Researcher: The target is an AraC family ligand binding domain-containing protein from a Candidatus Bathyarchaeota archaeon.

Target sequence: MSAKDTEKIGCWEAHLGSHLKVIASGERMTLIQSVIRSGSKIPPQSHPHEQITFCLQGEAIFRIGRETFQIKKGYSLIIPPNIMHSGMAIGNQEYLSVEAFSTPRQDLLRGEFKPTGSR

Starting minibinder: MITSAEEFARFIDLFLEFLEEFGIELDPEAQYFFYRVSEDVLDGMSLEEAVELLRRVYRELQQ

Modelled complex:
Amino acid sequence: MSAKDTEKIGCWEAHLGSHLKVIASGERMTLIQSVIRSGSKIPPQSHPHEQITFCLQGEAIFRIGRETFQIKKGYSLIIPPNIMHSGMAIGNQEYLSVEAFSTPRQDLLRGEFKPTGSR
Amino acid sequence: MITSAEEFARFIDLFLEFLEEFGIELDPEAQYFFYRVSEDVLDGMSLEEAVELLRRVYRELQQ
Repeated sequence: MSAKDTEKIGCWEAHLGSHLKVIASGERMTLIQSVIRSGSKIPPQSHPHEQITFCLQGEAIFRIGRETFQIKKGYSLIIPPNIMHSGMAIGNQEYLSVEAFSTPRQDLLRGEFKPTGSR
Repeated sequence: MITSAEEFARFIDLFLEFLEEFGIELDPEAQYFFYRVSEDVLDGMSLEEAVELLRRVYRELQQ
């Protein structure tokens, strides 16, 4: 049983200029909110979780495997399990998305990054 | 300065080639190098120069 006001959930800096918060997590999935300052980049990474990203604000460029996508508000993309991906927020607004993962992101649930001051 | 999808793709490809050359895994060590090279490119260094500087820094850390 869970309904939460996500405005009351704290966030932390996962990467330089990029903040996230876990807004819901159940037995099979985790949903996060991600905010990326314009011009900030996400290092190349991979994870065993399938990821679906939906852009709510701003624009970003994503490199997923050997393909590159430019997305904006209203766009979605799928990152398959274990596929290399990276991103960069562009434009003059901060980038905002929600991202769903199957299976749950246990590393994020343990709070491995802290808000502000983390480097 | 990276301003297009093509420039970003090239940047990522060059960085991944560096990681492969030296057998560096994506996890925390690669993130450190990524931020180093990203700052150099933001400061106006060409992608090629930034990756070459990264190679020098990595070799020094191996000692």

Modeller: All structures and binding effects here are computed predictions, with no experimental measurements behind them.

Researcher: The first variant has arginine in place of Tyr32, a residue in the binder's second helix with no steady target contact. Predicted verdict?

Modeller: Strongly detrimental. The variant has no reliable placement on the target, which the contacts don't explain. The starting design remains the incumbent, the best so far.

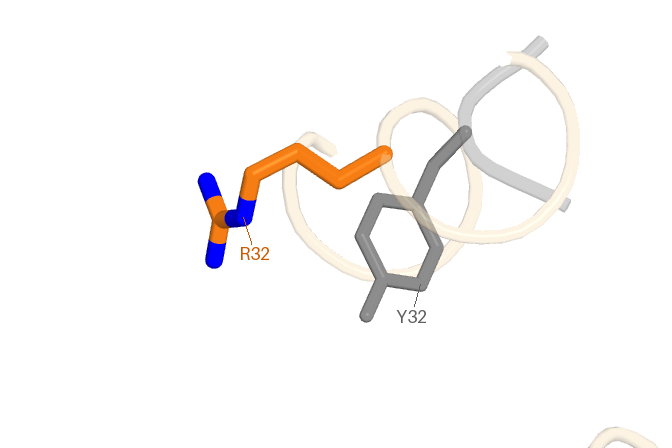
Arginine in place of Tyr32, overlaid on the earlier pose, with the old side chain gray and the new orange; target residues, blue in these close-ups, are too distant to appear. In every panel, a dashed line is a polar contact in that particular model; only those that persist from model to model count as bonds in the text.

Researcher: The binder's Phe8, in the first helix, lies against the target's Ile61, Arg63, Ser86, Gly87 and Met88. Is leucine in its place bad news for predicted binding?

Modeller: Yes, very bad news. No dependable binding arrangement emerges. Leucine is hydrophobic too, but probably cannot cover these strands as a broad, flat ring does.

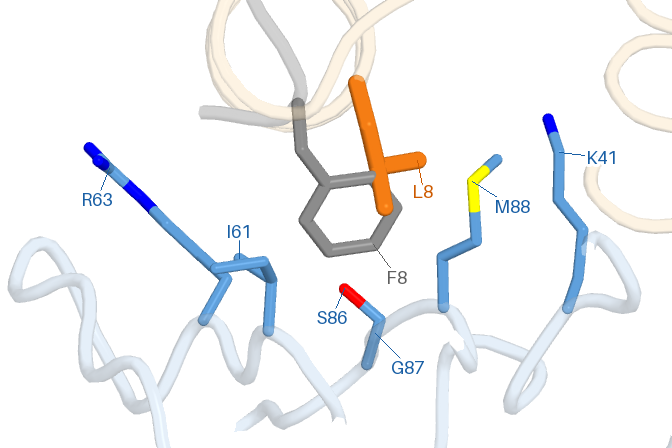
Leucine in place of Phe8, with target Lys41, Ile61, Arg63, Ser86, Gly87 and Met88.

Researcher: Take glutamate in place of Ser4, a loop residue grazing the target's Ile61, and isoleucine in place of Asp13, which forms a salt bridge with the target's Arg63. Does this improve predicted binding?

Modeller: No, it makes it far worse, and the docking becomes uncertain. Isoleucine cannot keep the salt bridge, but either replacement could be responsible.

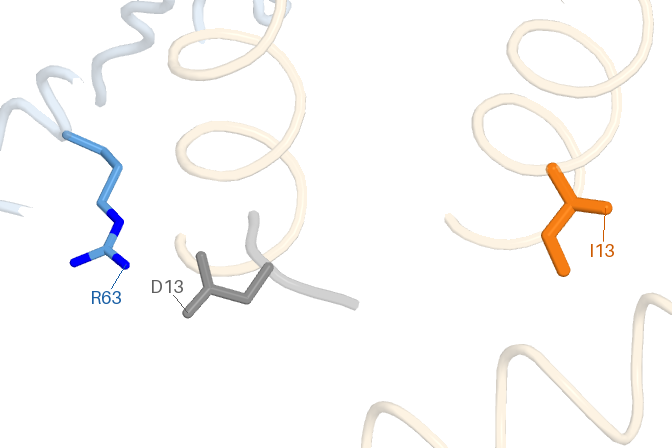
Isoleucine in place of Asp13, overlaid on the earlier pose, with target Arg63.

Researcher: Now tyrosine in place of Phe8, and methionine in place of Tyr35. That second-helix tyrosine contacts the target's His15, Leu16 and Pro43, hydrogen bonding to His15 and the Leu16 backbone. In which direction does the pair push modelled binding?

Modeller: Downward. Tyr8 hydrogen bonds to the target's Ser86 and Gly87 backbone but leaves Arg63. Met35 touches the target's Lys41 and Pro43, without the old hydrogen bonds. The binder's Phe11 and Ile12 also lose contacts, so the new bonds apparently fail to offset the losses.

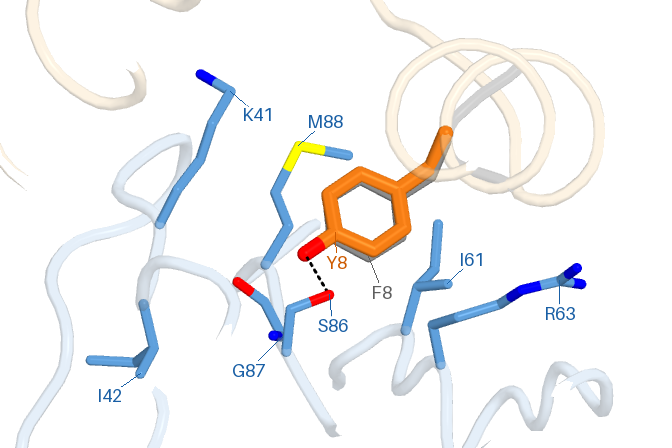
Tyrosine in place of Phe8, with target residues including Ile61, Arg63, Ser86 and Gly87.

Researcher: Is the binder improved by histidine in place of Phe15, which rests on the target's Pro44 from the first helix?

Modeller: It appears not; predicted binding worsens sharply, with no trustworthy placement. Proline offers a nonpolar face, which the smaller, more polar histidine probably suits less well.

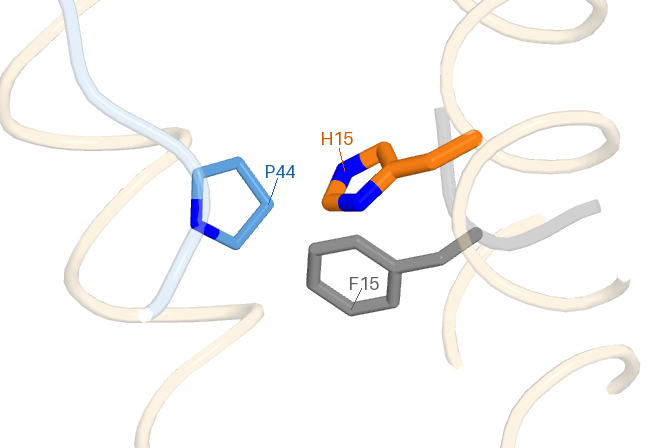
Histidine in place of Phe15, beside target Pro44.

Researcher: Identify the impact of phenylalanine in place of Ser4, at the edge of the target's Ile61, together with tyrosine in place of Phe8 on the strands.

Modeller: Predicted binding strength decreases greatly, and the complex is uncertain. Tyr8 still docks when paired with Met35, so bulk at position 4 may add trouble, though neither replacement is isolated.

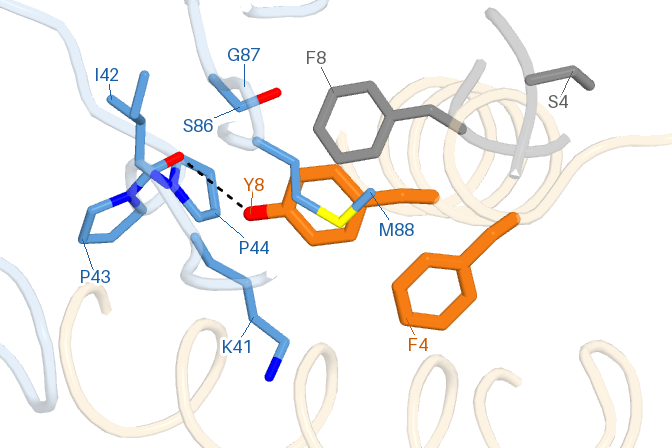
Tyrosine in place of Phe8 and phenylalanine in place of Ser4, with target residues including Ser86, Gly87 and Met88.

Researcher: The binder's Leu16, in the first helix, touches the target's Pro44 and Met84. Its Phe34, in the second, covers the target's Lys41 through Pro44. Verdict on phenylalanine in place of Leu16 and isoleucine in place of Phe34?

Modeller: Highly detrimental in the prediction, with no credible docking. Both positions stay hydrophobic, so shape probably matters: one may become crowded, or the other underfilled.

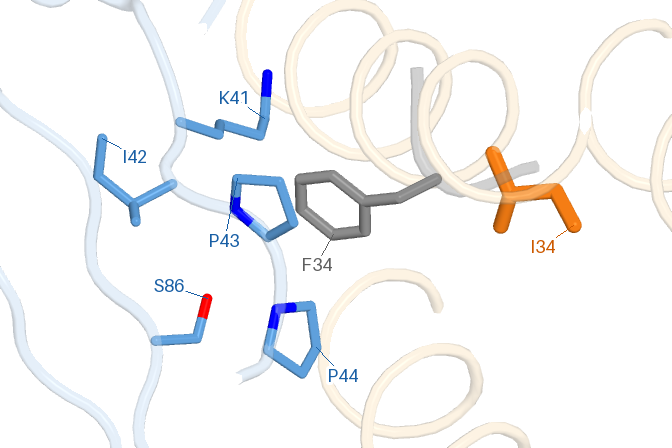
Isoleucine in place of Phe34, overlaid on the earlier pose, with target Lys41, Ile42, Pro43 and Pro44.

Researcher: Is asparagine in place of Gln31, which meets the target's Pro43 from the second helix, bad news?

Modeller: No, it's good news for predicted binding, and this variant becomes the incumbent. Asn31 keeps the Pro43 contact, while the binder's Ile12 leaves the target's Pro44. The shorter amide may fit more comfortably, but the contacts don't account for the gain.

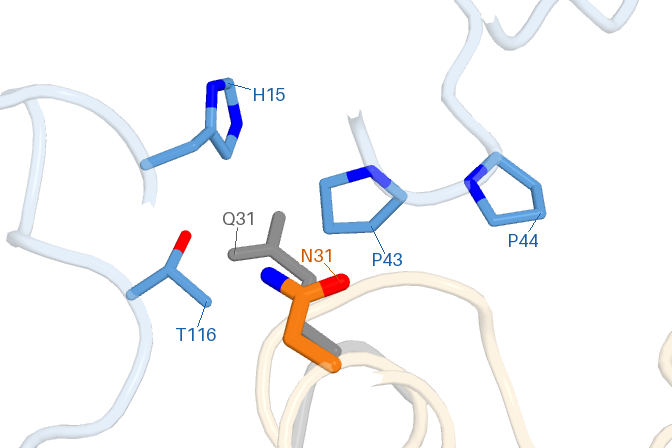
Asparagine in place of Gln31, with target His15, Pro43, Pro44 and Thr116.

Researcher: With Asn31 carried forward, take glutamate in place of Asp13, the partner of target Arg63, and aspartate in place of Phe34, over the target's Lys41 through Pro44. Does that improve binding?

Modeller: No, predicted binding is much worse, with no convincing placement. Glutamate preserves the charge, whereas aspartate puts a carboxylate against a largely nonpolar stretch. That makes position 34 the likelier culprit, though the pair cannot settle it.

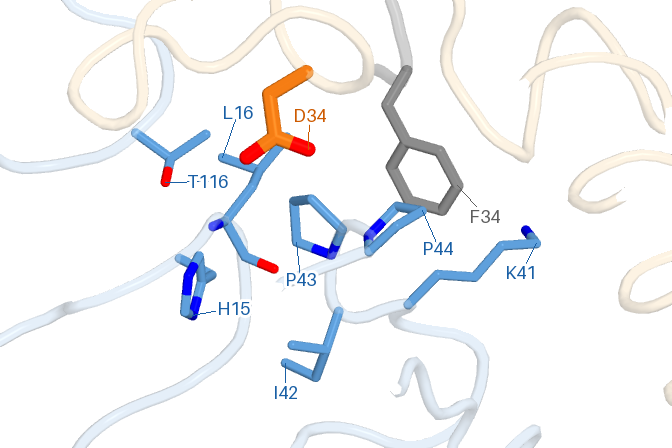
Aspartate in place of Phe34, overlaid on the earlier pose, with target residues including Lys41, Pro43 and Pro44.

Researcher: Pro28, in the binder's second helix, has no steady target contact. Which way does histidine in its place push predicted binding?

Modeller: Nowhere; it stays about level, and the incumbent stands. His28 only brushes the target's Lys114 and Thr116, probably too lightly to matter.

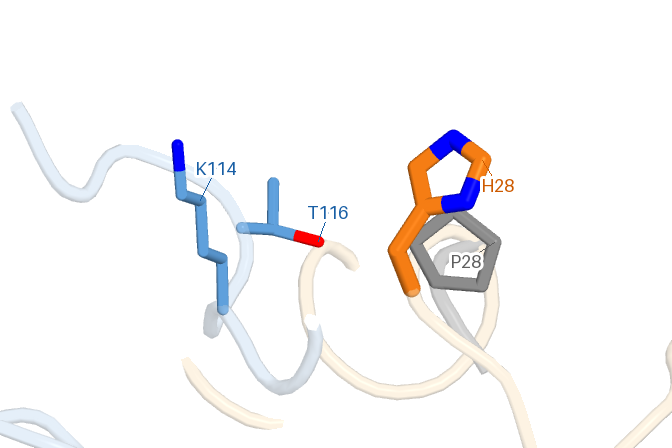
Histidine in place of Pro28, near target Lys114 and Thr116.

Researcher: The incumbent's Tyr35 lies against the target's Leu16, Pro43 and Thr116, and hydrogen bonds to the Leu16 backbone. Is the binder improved by asparagine in its place?

Modeller: It appears not; modelled binding worsens. Asn35 only skims the target's Leu16, Thr116 and Gly117, losing the hydrogen bond and the Pro43 contact. Tyrosine probably suits this spot because its ring both covers surface and carries a hydroxyl out to the backbone.

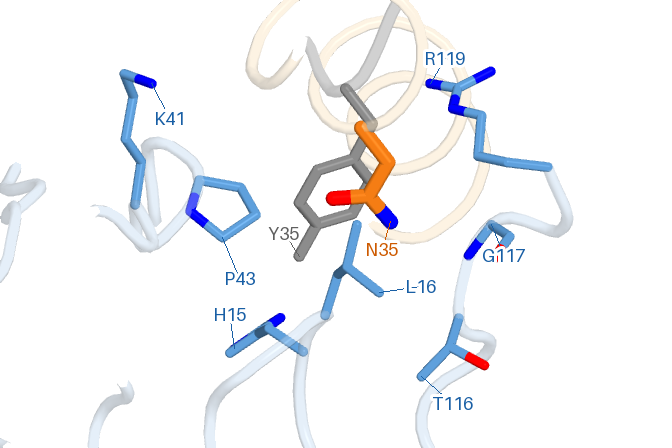
Asparagine in place of Tyr35, with target residues including Leu16, Pro43, Thr116 and Gly117.

Researcher: Identify the impact of that same replacement of Tyr35 plus lysine in place of Met1, which has no steady hold on the target.

Modeller: Predicted binding strength decreases steeply, and the placement becomes unreliable. Asn35 is already costly alone, but the contacts don't explain the further drop.

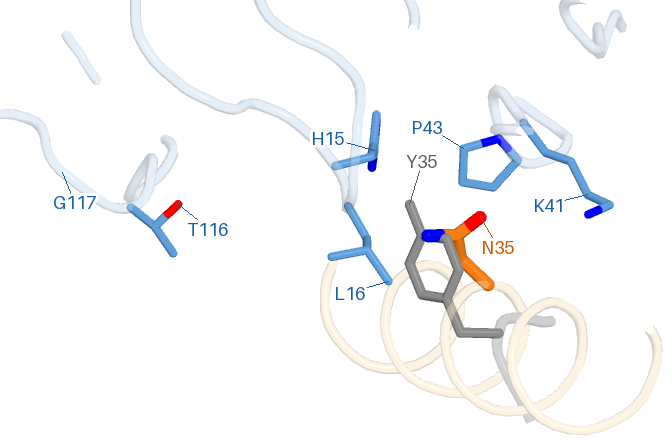
Asparagine in place of Tyr35, with target residues including His15, Leu16 and Pro43.

Researcher: Verdict on arginine in place of Tyr32, still without steady target contact, now in the binder carrying Asn31?

Modeller: Predicted to be neutral, so the incumbent stays. Arg32 finds no lasting partner either, and contacts elsewhere shift both ways. This replacement is very damaging in the starting design, so its effect may depend on neighbouring position 31, though the contacts don't show how.

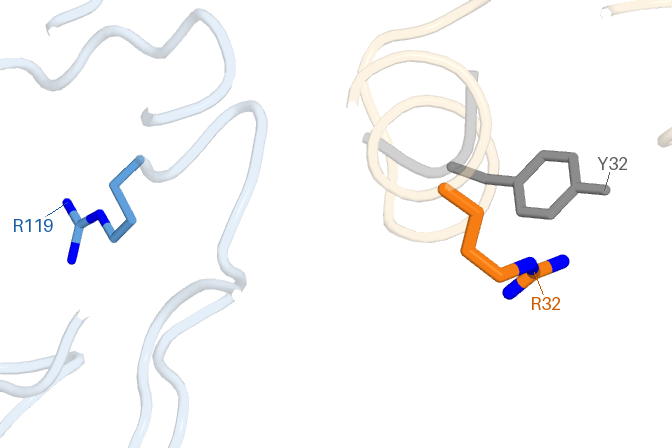
Arginine in place of Tyr32, with target Arg119.

Researcher: Is threonine in place of Ser4, on the fringe of the target's Ile61, bad news?

Modeller: No, neither good nor bad in the prediction, and it isn't kept. Thr4 grazes Ile61 just as serine does, as might be expected of a similar small side chain.

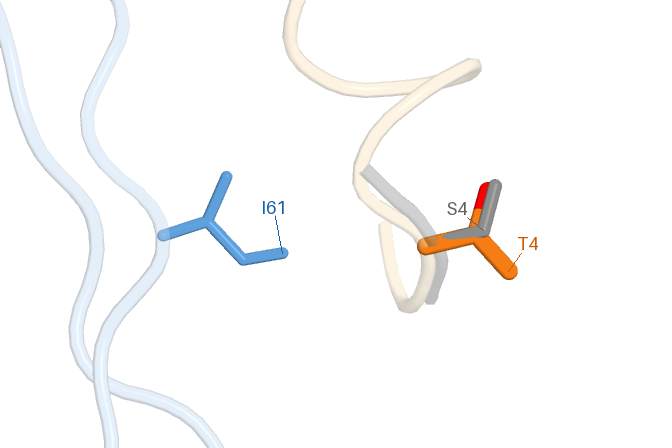
Threonine in place of Ser4, beside target Ile61.

Researcher: Consider histidine in place of Pro28 with aspartate in place of Leu42. Both are in the binder's second helix, without steady target contact. Does the pair improve binding?

Modeller: Yes, by a large predicted margin, and both pass into the new incumbent. Asp42 forms a salt bridge with the target's Lys41, which also gains a hydrogen bond from the binder's Ser38 and contact with its Ile2. His28 just brushes the target's Thr116. Since His28 alone is neutral, pairing the lysine's charge probably explains the gain, although Asp42 is never tested without it.

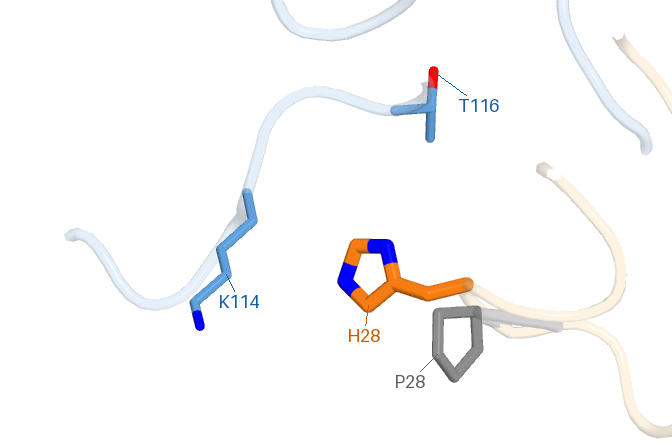
Histidine in place of Pro28, with target Lys114 and Thr116.

Researcher: In which direction does lysine in place of Leu53 push binding? It sits in the binder's third helix, with no steady target contact.

Modeller: Nowhere much, as modelled, so the incumbent holds. Lys53 also stays off the target, which probably explains the tolerance, though the binder's Ile2 slips from the target's Lys41.

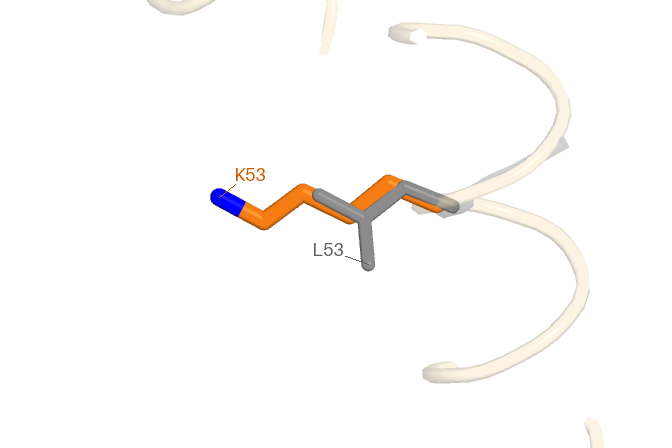
Lysine in place of Leu53, with no target residue near enough to draw.

Researcher: Is the binder improved by lysine in place of Met1, which lacks a steady contact, and threonine in place of Ser4, which grazes the target's Ile61?

Modeller: It appears not; predicted binding hardly changes, and neither is kept. Lys1 finds no partner and Thr4 keeps the glancing contact, suggesting these positions contribute little.

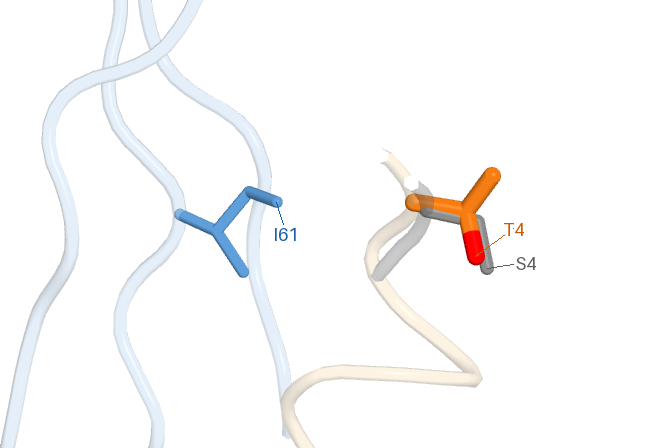
Threonine in place of Ser4, next to target Ile61.

Researcher: Identify the impact of histidine in place of Phe8 and lysine in place of Phe11. Both first-helix rings touch the target's Lys41, and Phe8 also spans Ile61, Arg63 and Ser86 through Met88.

Modeller: Predicted binding strength decreases heavily. His8 hydrogen bonds to the target's Ser86 but otherwise holds only Ile61 and Met88. Lys11 brings a positive charge near the target's Lys41, which loses its hydrogen bond with the binder's Ser38, and the binder's Ile2 loses its contacts. Reduced coverage and repulsion are both plausible causes.

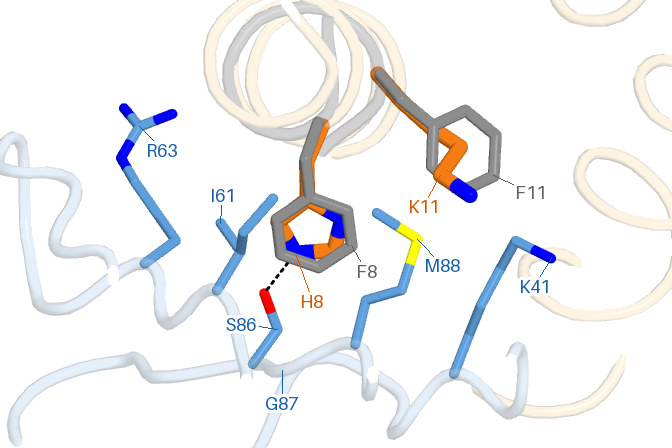
Histidine in place of Phe8 and lysine in place of Phe11, with target Lys41, Ile61, Arg63, Ser86, Gly87 and Met88.

Researcher: Which design is best overall?

Modeller: The incumbent with His28, Asn31 and Asp42. It is predicted to bind far better than the starting design, with a confidently modelled interface.

Its sequence: MITSAEEFARFIDLFLEFLEEFGIELDHEANYFFYRVSEDVDDGMSLEEAVELLRRVYRELQQ

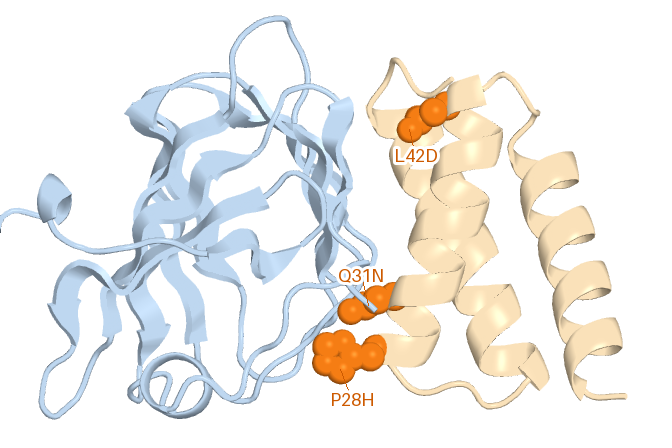
The final complex, target pale blue and binder pale orange, with side chains that differ from the start as orange spheres.

Researcher: What does this target want from a binder?

Modeller: The predictions favor a broad hydrophobic face with well-placed polar partners. Binder Phe8 covers the target's strands around Ile61 and Met88. Binder Phe15, Leu16 and Phe34 gather around the target's Pro44, and Tyr35 adds a ring and a hydrogen bond to the target's Leu16 backbone. Asparagine is preferred to glutamine at position 31, beside the target's Pro43.

The target's basic residues favor acidic partners: binder Asp13 for Arg63, and Asp42, supported by Ser38, for Lys41. The evidence for binder positions 11, 13, 16, 34 and 42 comes only from paired replacements, so it is less certain.

The predictions argue against shrinking the interface aromatics or making them more polar, trading nonpolar coverage for a hydrogen bond, and placing positive charge near the target's Lys41. Peripheral binder positions such as 4 and 53 tolerate some changes, but lacking a contact does not guarantee tolerance, as position 32 shows.